User: The target is the ATP-dependent RNA helicase DHX8 from Dikarya, possibly a single domain: MTKTPSTTTPYRQIRAKYDDETITVYQAYSESIATAAVSSQKLSSSPDFSYNRMTWIKPSFCWMMYRSGYAQKDSRQTHILALTMTHAHFRELLMQAAVTNGTALSAEDRKKDVRVQWDPERGPGLEERAYRSLQVGIGRGMSKKWVEEWVLGIEDVTEMARKLKEAVDGAKERREKLGVEELVKMGCLPEERVYEVDGELRGALKMDETGH

The starting design is a 70-residue minibinder: SLADEFEYAEDLWQLSRAIQNGEAEEFTRKFAKRHGLEKRVEGVNFSKMSYDQLEELGLKLLAEAREREQ

In silico complex, binder last:
């Protein structure tokens, strides 16, 4: 039958800041880890960093805001880092993943060093969206490769998180609604777009499932 | 290592996620309650614990929960 372009929002989609060469993902860290990482351009530079620690990264800035409370929720999560990696490495990472939503993992899947979890996407005010966004867990078996080979650039975007919270709080006081496009222009959000993946990766990530 | 051989490996991934999202206390207390281990976390001050301390506490709870199921 016909292959009509979709005009609806897919239930599972990746939205990210990206260009022709790289995709940006986010993680929150303590001040000691974040400042050392930015200064050296290497996540492992602080003595507080551990290669044995699993790492959870997110392409969605607003999801990161939700989980970190705009970087104000937890003293170990006071800084937001934007981490860049190539599209090829991002694909390679995701192709290794076990998708954890809604089912017990097989014995084979439990041995994998990468996890994907589809969680509700969040808007700038942390409001839940009807679609799911991606969270990627990087296990200890992948940590050295992630840190030393795949992370290409590290930027502290904590100020963007602060600006976003101020803008959202201010708009609430004025009984106004700020759109995503306006917040991007104000420097309060990154410009995120749909990140397309090939059919093989879409299948591996179970992107056509509705979470049932 | 203990973490590598732990039967509750998926719970370890979710513990790690909770720690890195600033939700270690909520996750750990909920897990303990589910398995009848509330007294193991009674009086714990989660806000002063490092990542490694939070992980170690979680691993001990996971190990004890497994023993109680056997």
């Amino acid at each position: 039958m016909t292959k009509t372009p979709s005009t609806t929002t897919p239930y599972r989609q990746i939205r990210a800041k990206y260009d022709d060469e790289t995709i940006t993902v986010y993680q929150a860290y303590s001040e000691s880890i974040a400042t050392a990482a930015v200064s050296s351009q290497k996540l492992s530079s602080s003595p507080d960093f551990s290669y044995n620690r699993m790492t959870w990264i997110k392409p969605s800035f607003c999801w990161m805001m939700y989980r970190s409370g705009y970087a104000q929720k937890d003293s170990r999560q006071t800084h937001i880092l934007a981490l860049t990696m190539t599209h090829a490495h991002f694909r390679e990472l995701l192709m290794q993943a076990a998708v954890t939503n809604g089912t017990a993992l097989s014995a084979e899947d439990r041995k994998k060093d990468v996890r994907v979890q589809w969680d509700p996407e969040r808007g700038p005010g942390l409001e839940e969206r009807a679609y799911r966004s991606l969270q990627v867990g990087i296990g200890r078996g992948m940590s050295k490769k992630w840190v030393e080979e795949w992370v290409l650039g590290i930027e502290d975007v904590t100020e963007m998180a602060r600006k976003l919270k101020e803008a959202v709080d201010g708009a609430k006081e004025r009984r106004e609604k700020l759109g995503v496009e306006e917040l991007v222009k104000m420097g309060c959000l990154p410009e995120e777009r749909v990140y397309e993946v090939d059919g093989e990766l879409r299948g591996a990530l179970k992107m056509d499932e509705t979470g049932h | 290592s203990l973490a590598d051989e732990f039967e509750y490996a998926e719970d370890l991934w979710q513990l790690s996620r909770a720690i890195q999202n600033g939700e270690a206390e909520e996750f750990t207390r909920k897990f303990a309650k589910r398995h009848g281990l509330e007294k193991r976390v009674e009086g714990v001050n989660f806000s002063k614990m490092s990542y490694d301390q939070l992980e170690e506490l979680g691993l001990k709870l996971l190990a004890e929960a497994r023993e109680r199921e056997q």

Where does it sit?

Model: The structures and binding effects discussed here are all computed, not measured. The binder's second helix lies across target Met54, Trp56 and neighbouring strands, while its other helices reach target Arg53, Arg67 and Arg140.

User: Binder Gln20, in helix 2, rests against target Thr55 and hydrogen-bonds to Gln27 and the backbone of Met54 and Trp56. How would you describe the impact of Gln20Asp on binding?

Model: Negligible, most likely, so the start remains the running best. The shorter aspartate bonds to and packs against target Trp56 but gives up Gln27, Met54 and Thr55. The gains and losses may cancel.

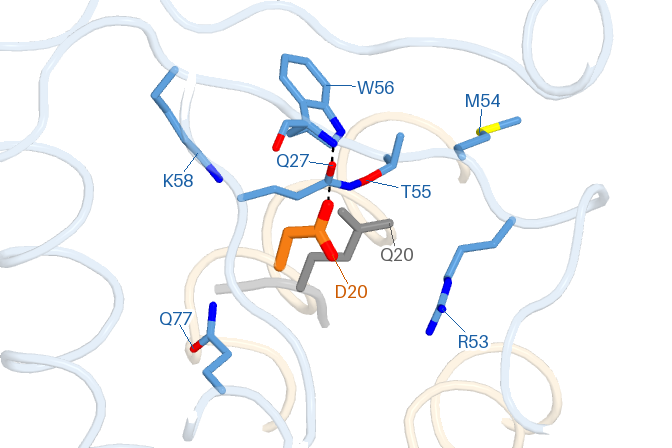
Gln20Asp near target Met54, Thr55 and Trp56, with the old side chain gray, the new one orange and target residues blue. In every panel, a dashed line is a polar contact in that particular model; the text follows the consensus of the predictions, so the two can differ.

User: Binder Met49, in a loop, hydrogen-bonds through its backbone to target Arg76. Does the Met49Gln variant show enhanced affinity over the running best?

Model: No, predicted affinity is comparable. The bond persists, presumably because it does not depend on the side chain.

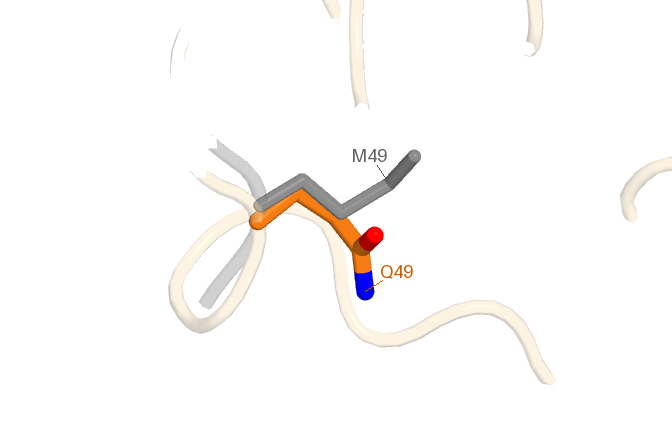
Met49Gln, with no target residue close enough to draw.

User: Binder Arg17, in helix 2, lies against target Trp56 and Gln135 and forms a salt bridge with Asp119, close to the like-charged Arg67. Evaluate Arg17Pro against the running best.

Model: It probably underperforms, and its placement is uncertain. Proline cannot form the salt bridge and may also distort the helix.

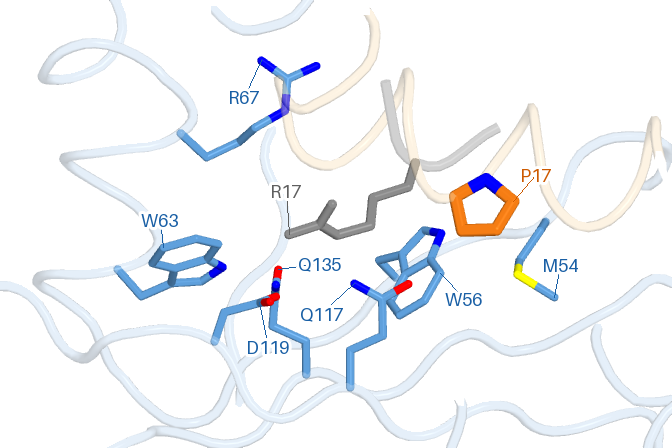
Arg17Pro beside target Trp56, Asp119 and Gln135.

User: What impact does Arg17Gly, replacing that same bridge-forming arginine, have on binding?

Model: Negative, most likely. No reliable binding arrangement emerges. As with proline, losing arginine's charge and packing is a plausible cause.

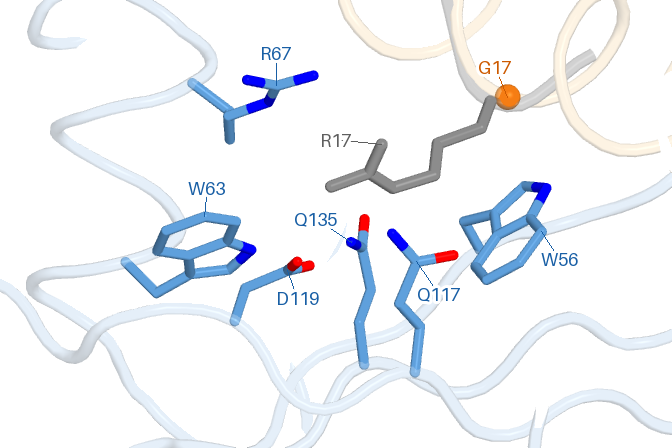
Arg17Gly laid onto the earlier design's pose, near target Trp56, Arg67 and Asp119.

User: Binder Glu10, in helix 2, forms a salt bridge with target Arg115. Does Glu10Leu enhance affinity?

Model: No, predicted affinity is diminished. The new contacts are uncertain, but a neutral leucine cannot pair with the arginine's charge, which may explain the drop.

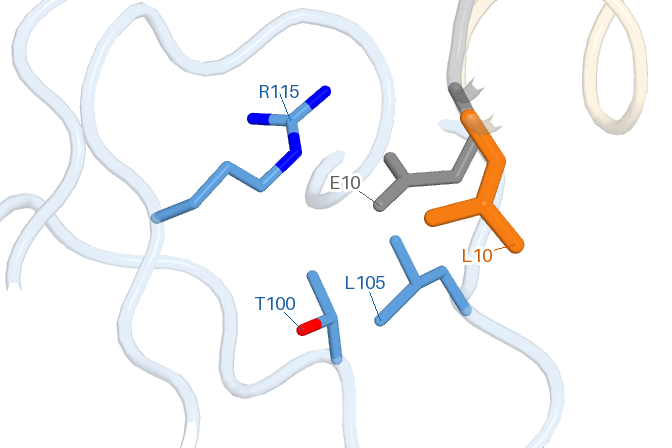
Glu10Leu near target Thr100, Leu105 and Arg115.

User: Evaluate Gln20His, at the binder glutamine that bonds to target Gln27 and the backbone around Thr55.

Model: It probably outperforms the start and becomes the running best. Histidine keeps the bond to the target's Met54 backbone and packs against both Thr55 and Trp56, while binder Ser16 gains a bond to target Trp56. That bond also appears with Gln20Asp, so the likelier advantage is a flat ring that combines packing with hydrogen bonding.

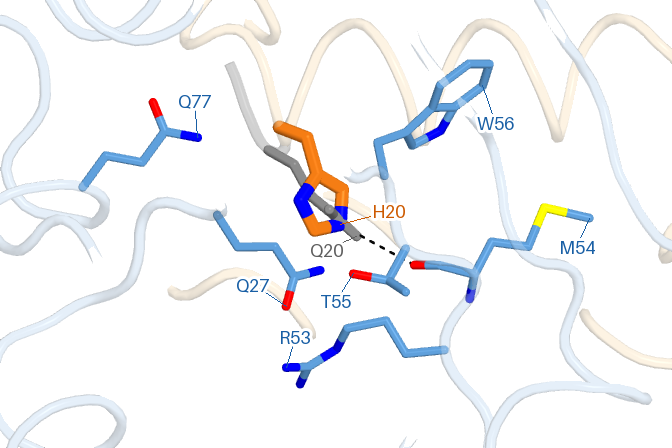
Gln20His beside target Met54, Thr55 and Trp56.

User: Binder Trp13, in helix 2, nestles among target Met54, Asp113 to Arg115, and Gly137 to Gly139. How would you describe the impact of Trp13Glu?

Model: Strongly negative, most likely, with no dependable placement of the binder. Glutamate probably cannot cover the surface that the broad indole ring does, and burying a charge near target Asp113 would be costly.

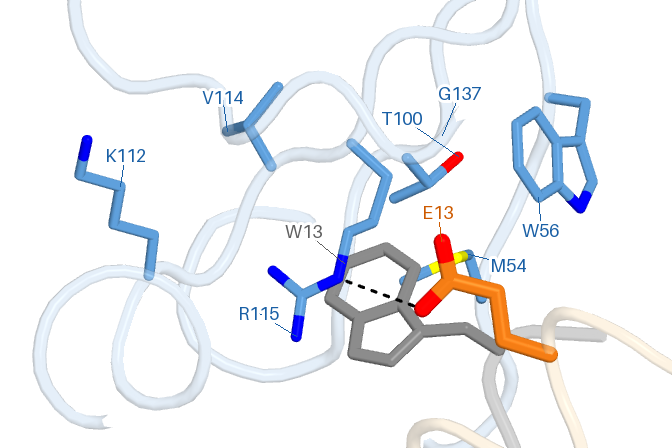
Trp13Glu among target Met54, Val114, Arg115 and Gly137.

User: Binder Ala3, in helix 1, only grazes target Arg140. Does Ala3Gln show enhanced affinity?

Model: No, expected affinity is comparable. Glutamine finds no lasting partner, which suggests a peripheral position, although binder Phe6 now meets target Arg110.

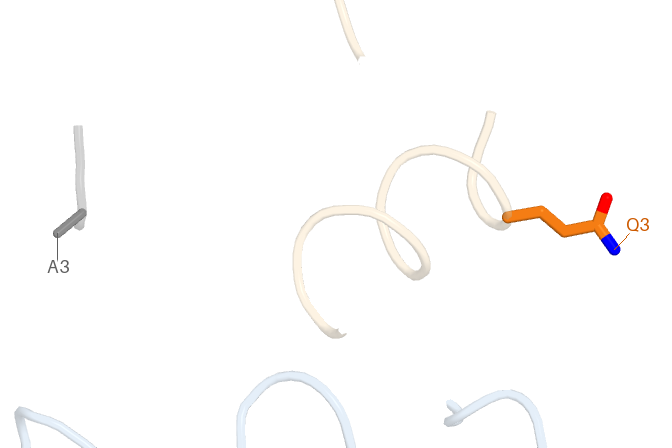
Ala3Gln with the old binder laid onto the new pose and no target residue near enough to draw.

User: Binder Leu54, in helix 5, leans on target Arg76. Evaluate how Leu54Trp affects the binder.

Model: It probably underperforms the running best. Tryptophan still touches target Arg76, but binder Phe46 loses its backbone bond to that residue, and binder Trp13 loses contact with target Val114. The added bulk may shift how the binder sits.

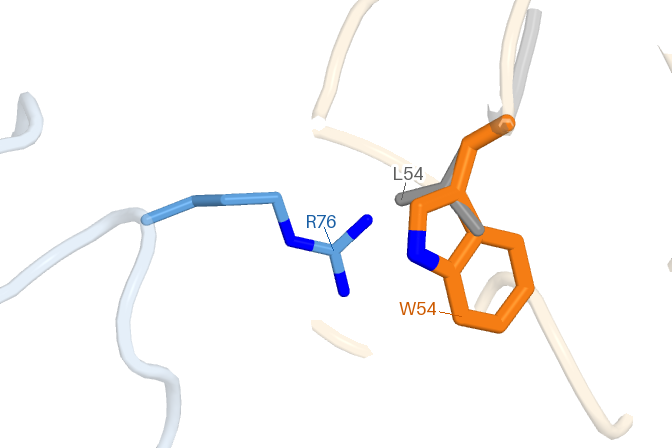
Leu54Trp beside target Arg76.

User: Binder Glu23, in helix 3, forms a salt bridge with target Arg67. What is the impact of Glu23Gln on binding?

Model: Negligible, most likely. Glutamine hydrogen-bonds to and lies against the same arginine, apparently making up for the lost charge.

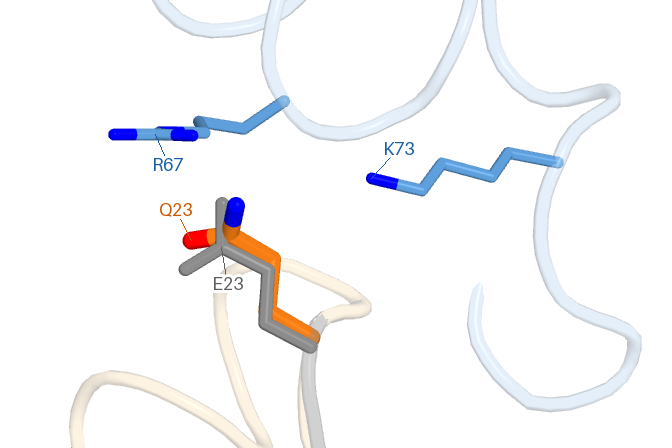
Glu23Gln near target Arg67 and Lys73.

User: Binder Glu7, in a loop, bonds to the backbone of target Gly141 and sits near the like-charged Asp113. Does Glu7Ile enhance affinity?

Model: No, modelled affinity is comparable. Isoleucine makes no consistent target contact, so relief from repulsion may offset the lost bond.

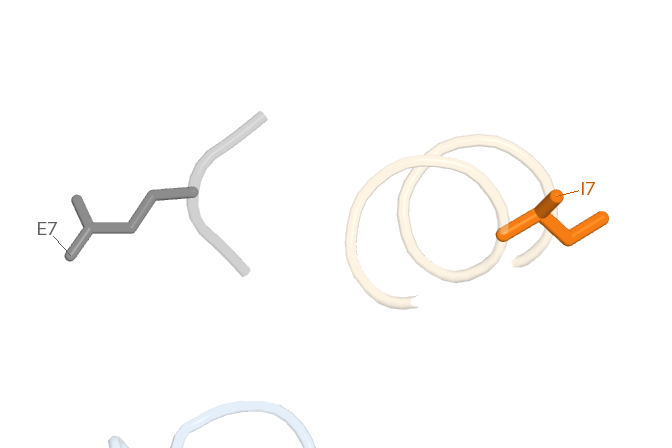
Glu7Ile with the old binder laid onto the new pose and no target residue within drawing range.

User: In the running best, binder Arg17 touches target Trp56 and Gln117 and still pairs with Asp119. Evaluate Arg17Ser.

Model: It probably underperforms by a wide margin, and its contacts cannot be assigned reliably. Serine is polar but short and uncharged, so it seems unable to stand in for arginine.

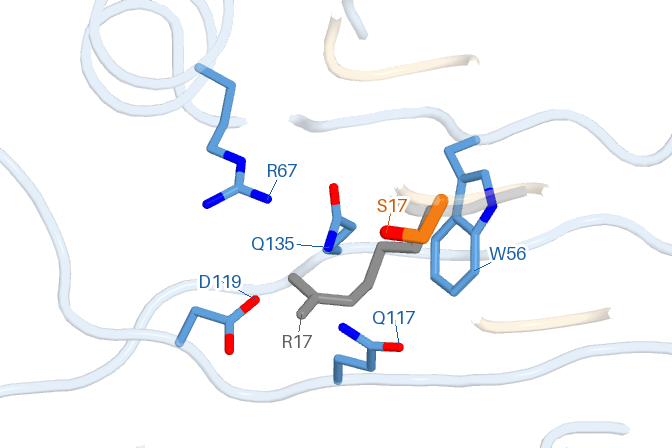
Arg17Ser near target Trp56, Gln117 and Asp119.

User: Binder Tyr51, in helix 5, lies against target Arg53 and bonds to the backbone of Met54. How would you describe the impact of Tyr51Leu?

Model: Positive, most likely, and it joins Gln20His in the running best. Leucine gives up the hydrogen bond but contacts both target Arg53 and Arg76, while binder Glu10 gains contact with target Leu105. Arginine has a hydrocarbon stem beneath its charged tip, and a compact nonpolar side chain may fit these two stems better.

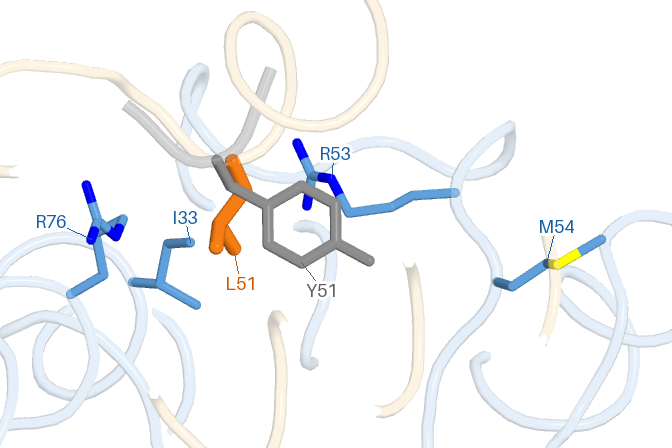
Tyr51Leu among target Ile33, Arg53, Met54 and Arg76.

User: Binder Arg17 retains its contacts with target Trp56, Gln117 and Asp119. Does Arg17Thr show enhanced affinity over this running best?

Model: No, predicted affinity is greatly diminished, and no trustworthy arrangement emerges. Threonine lacks arginine's reach and charge, the likely problem it shares with proline, glycine and serine.

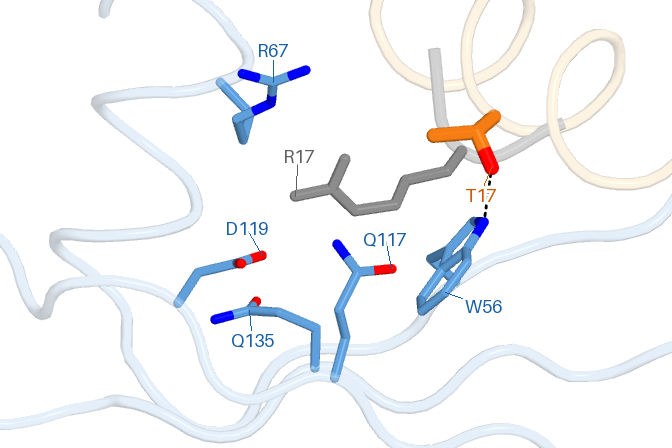
Arg17Thr near target Trp56, Gln117 and Asp119.

User: Binder Leu12, in helix 2, touches target Met54. Evaluate Leu12Tyr against the running best.

Model: It probably outperforms it by a wide margin and is carried forward. Tyrosine keeps target Met54 and also reaches Arg140, which gains a salt bridge with binder Glu7. Binder Arg17 and Glu55 pick up target Gln135 and Arg53, respectively, though binder Ser16 loses its bond to the target's Met54 backbone. The longer aromatic side chain may steady the interface by spanning two parts of the site.

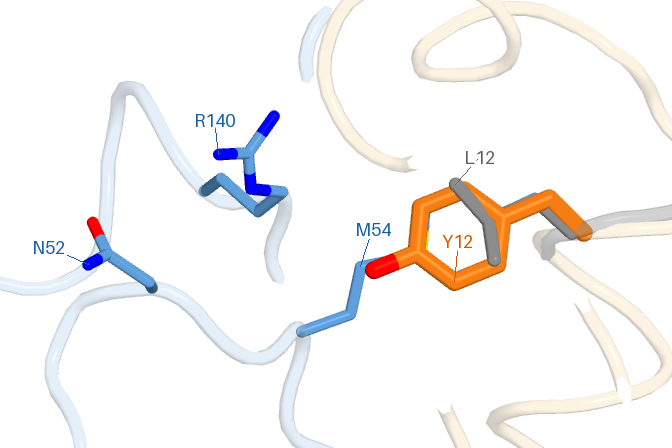
Leu12Tyr beside target Asn52, Met54 and Arg140.

User: Binder Ser47, in a loop, just brushes target Ser75 and Arg76. What impact does Ser47Asn have on binding?

Model: Negligible, most likely. Asparagine makes the same glancing contacts, probably too slight to matter.

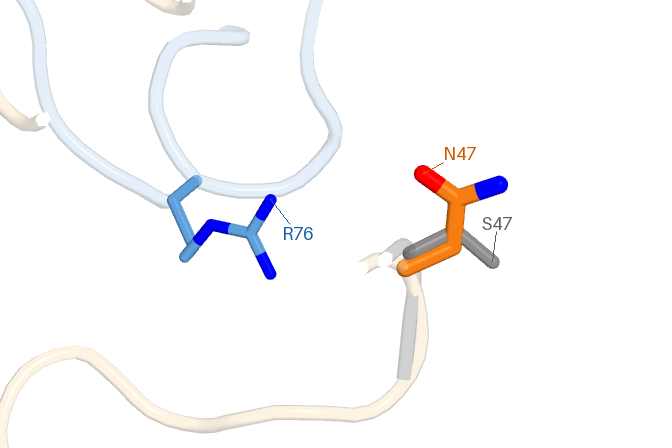
Ser47Asn near target Arg76.

User: Binder Gly22, in a loop, bonds through its backbone to target Gln77. Does Gly22Arg enhance affinity?

Model: No, predicted affinity is comparable, so the running best stands. Arginine bonds to the backbone of target Arg67 and touches Ser68, Lys73 and Asp74, and binder Trp13 meets target Trp56. However, binder Gln14, Ile19 and His20 lose interactions with target Gln117, Gln77 and Thr55, respectively, which may cancel the gains.

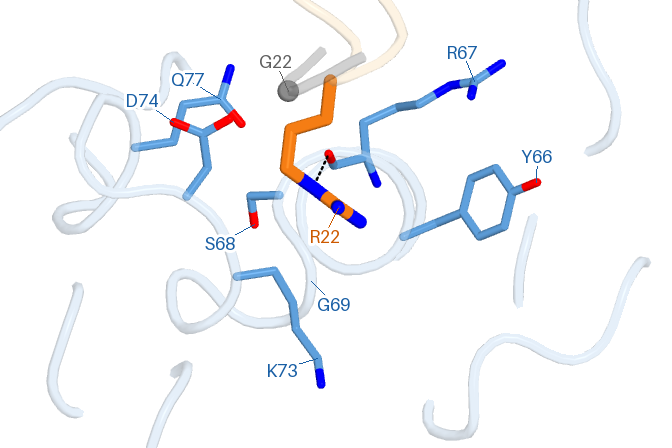
Gly22Arg near target Arg67, Ser68, Lys73, Asp74 and Gln77.

User: Which design is best overall?

Model: The one carrying Leu12Tyr+Gln20His+Tyr51Leu, predicted to bind far better than the start: SLADEFEYAEDYWQLSRAIHNGEAEEFTRKFAKRHGLEKRVEGVNFSKMSLDQLEELGLKLLAEAREREQ

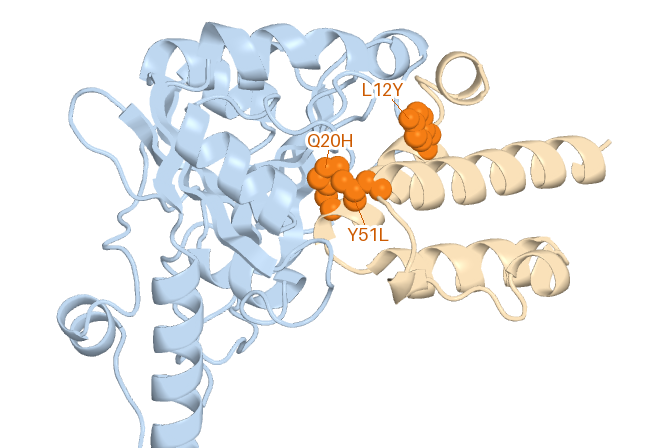
The whole final complex, with the target pale blue, the binder pale orange and the side chains that differ from the start as orange spheres.

User: What does this target want from a binder?

Model: The predictions favor an interface built around binder helix 2. It calls for the broad ring of Trp13 against target Met54 and the nearby strands, the long, positive Arg17 reaching past target Trp56 to Asp119, and the acidic Glu10 facing target Arg115.

Around that core, they favor tyrosine at binder position 12 to span target Met54 and Arg140, histidine at 20 to pack and hydrogen-bond around target Thr55 and Trp56, and leucine at 51 against target Arg53 and Arg76.

They disfavor short, uncharged residues at binder position 17, glutamate at 13, leucine at 10 and the bulk of tryptophan at 54. Binder positions 3, 7, 22, 23, 47 and 49 tolerate the one substitution tried at each, with no predicted gain even where new contacts appear.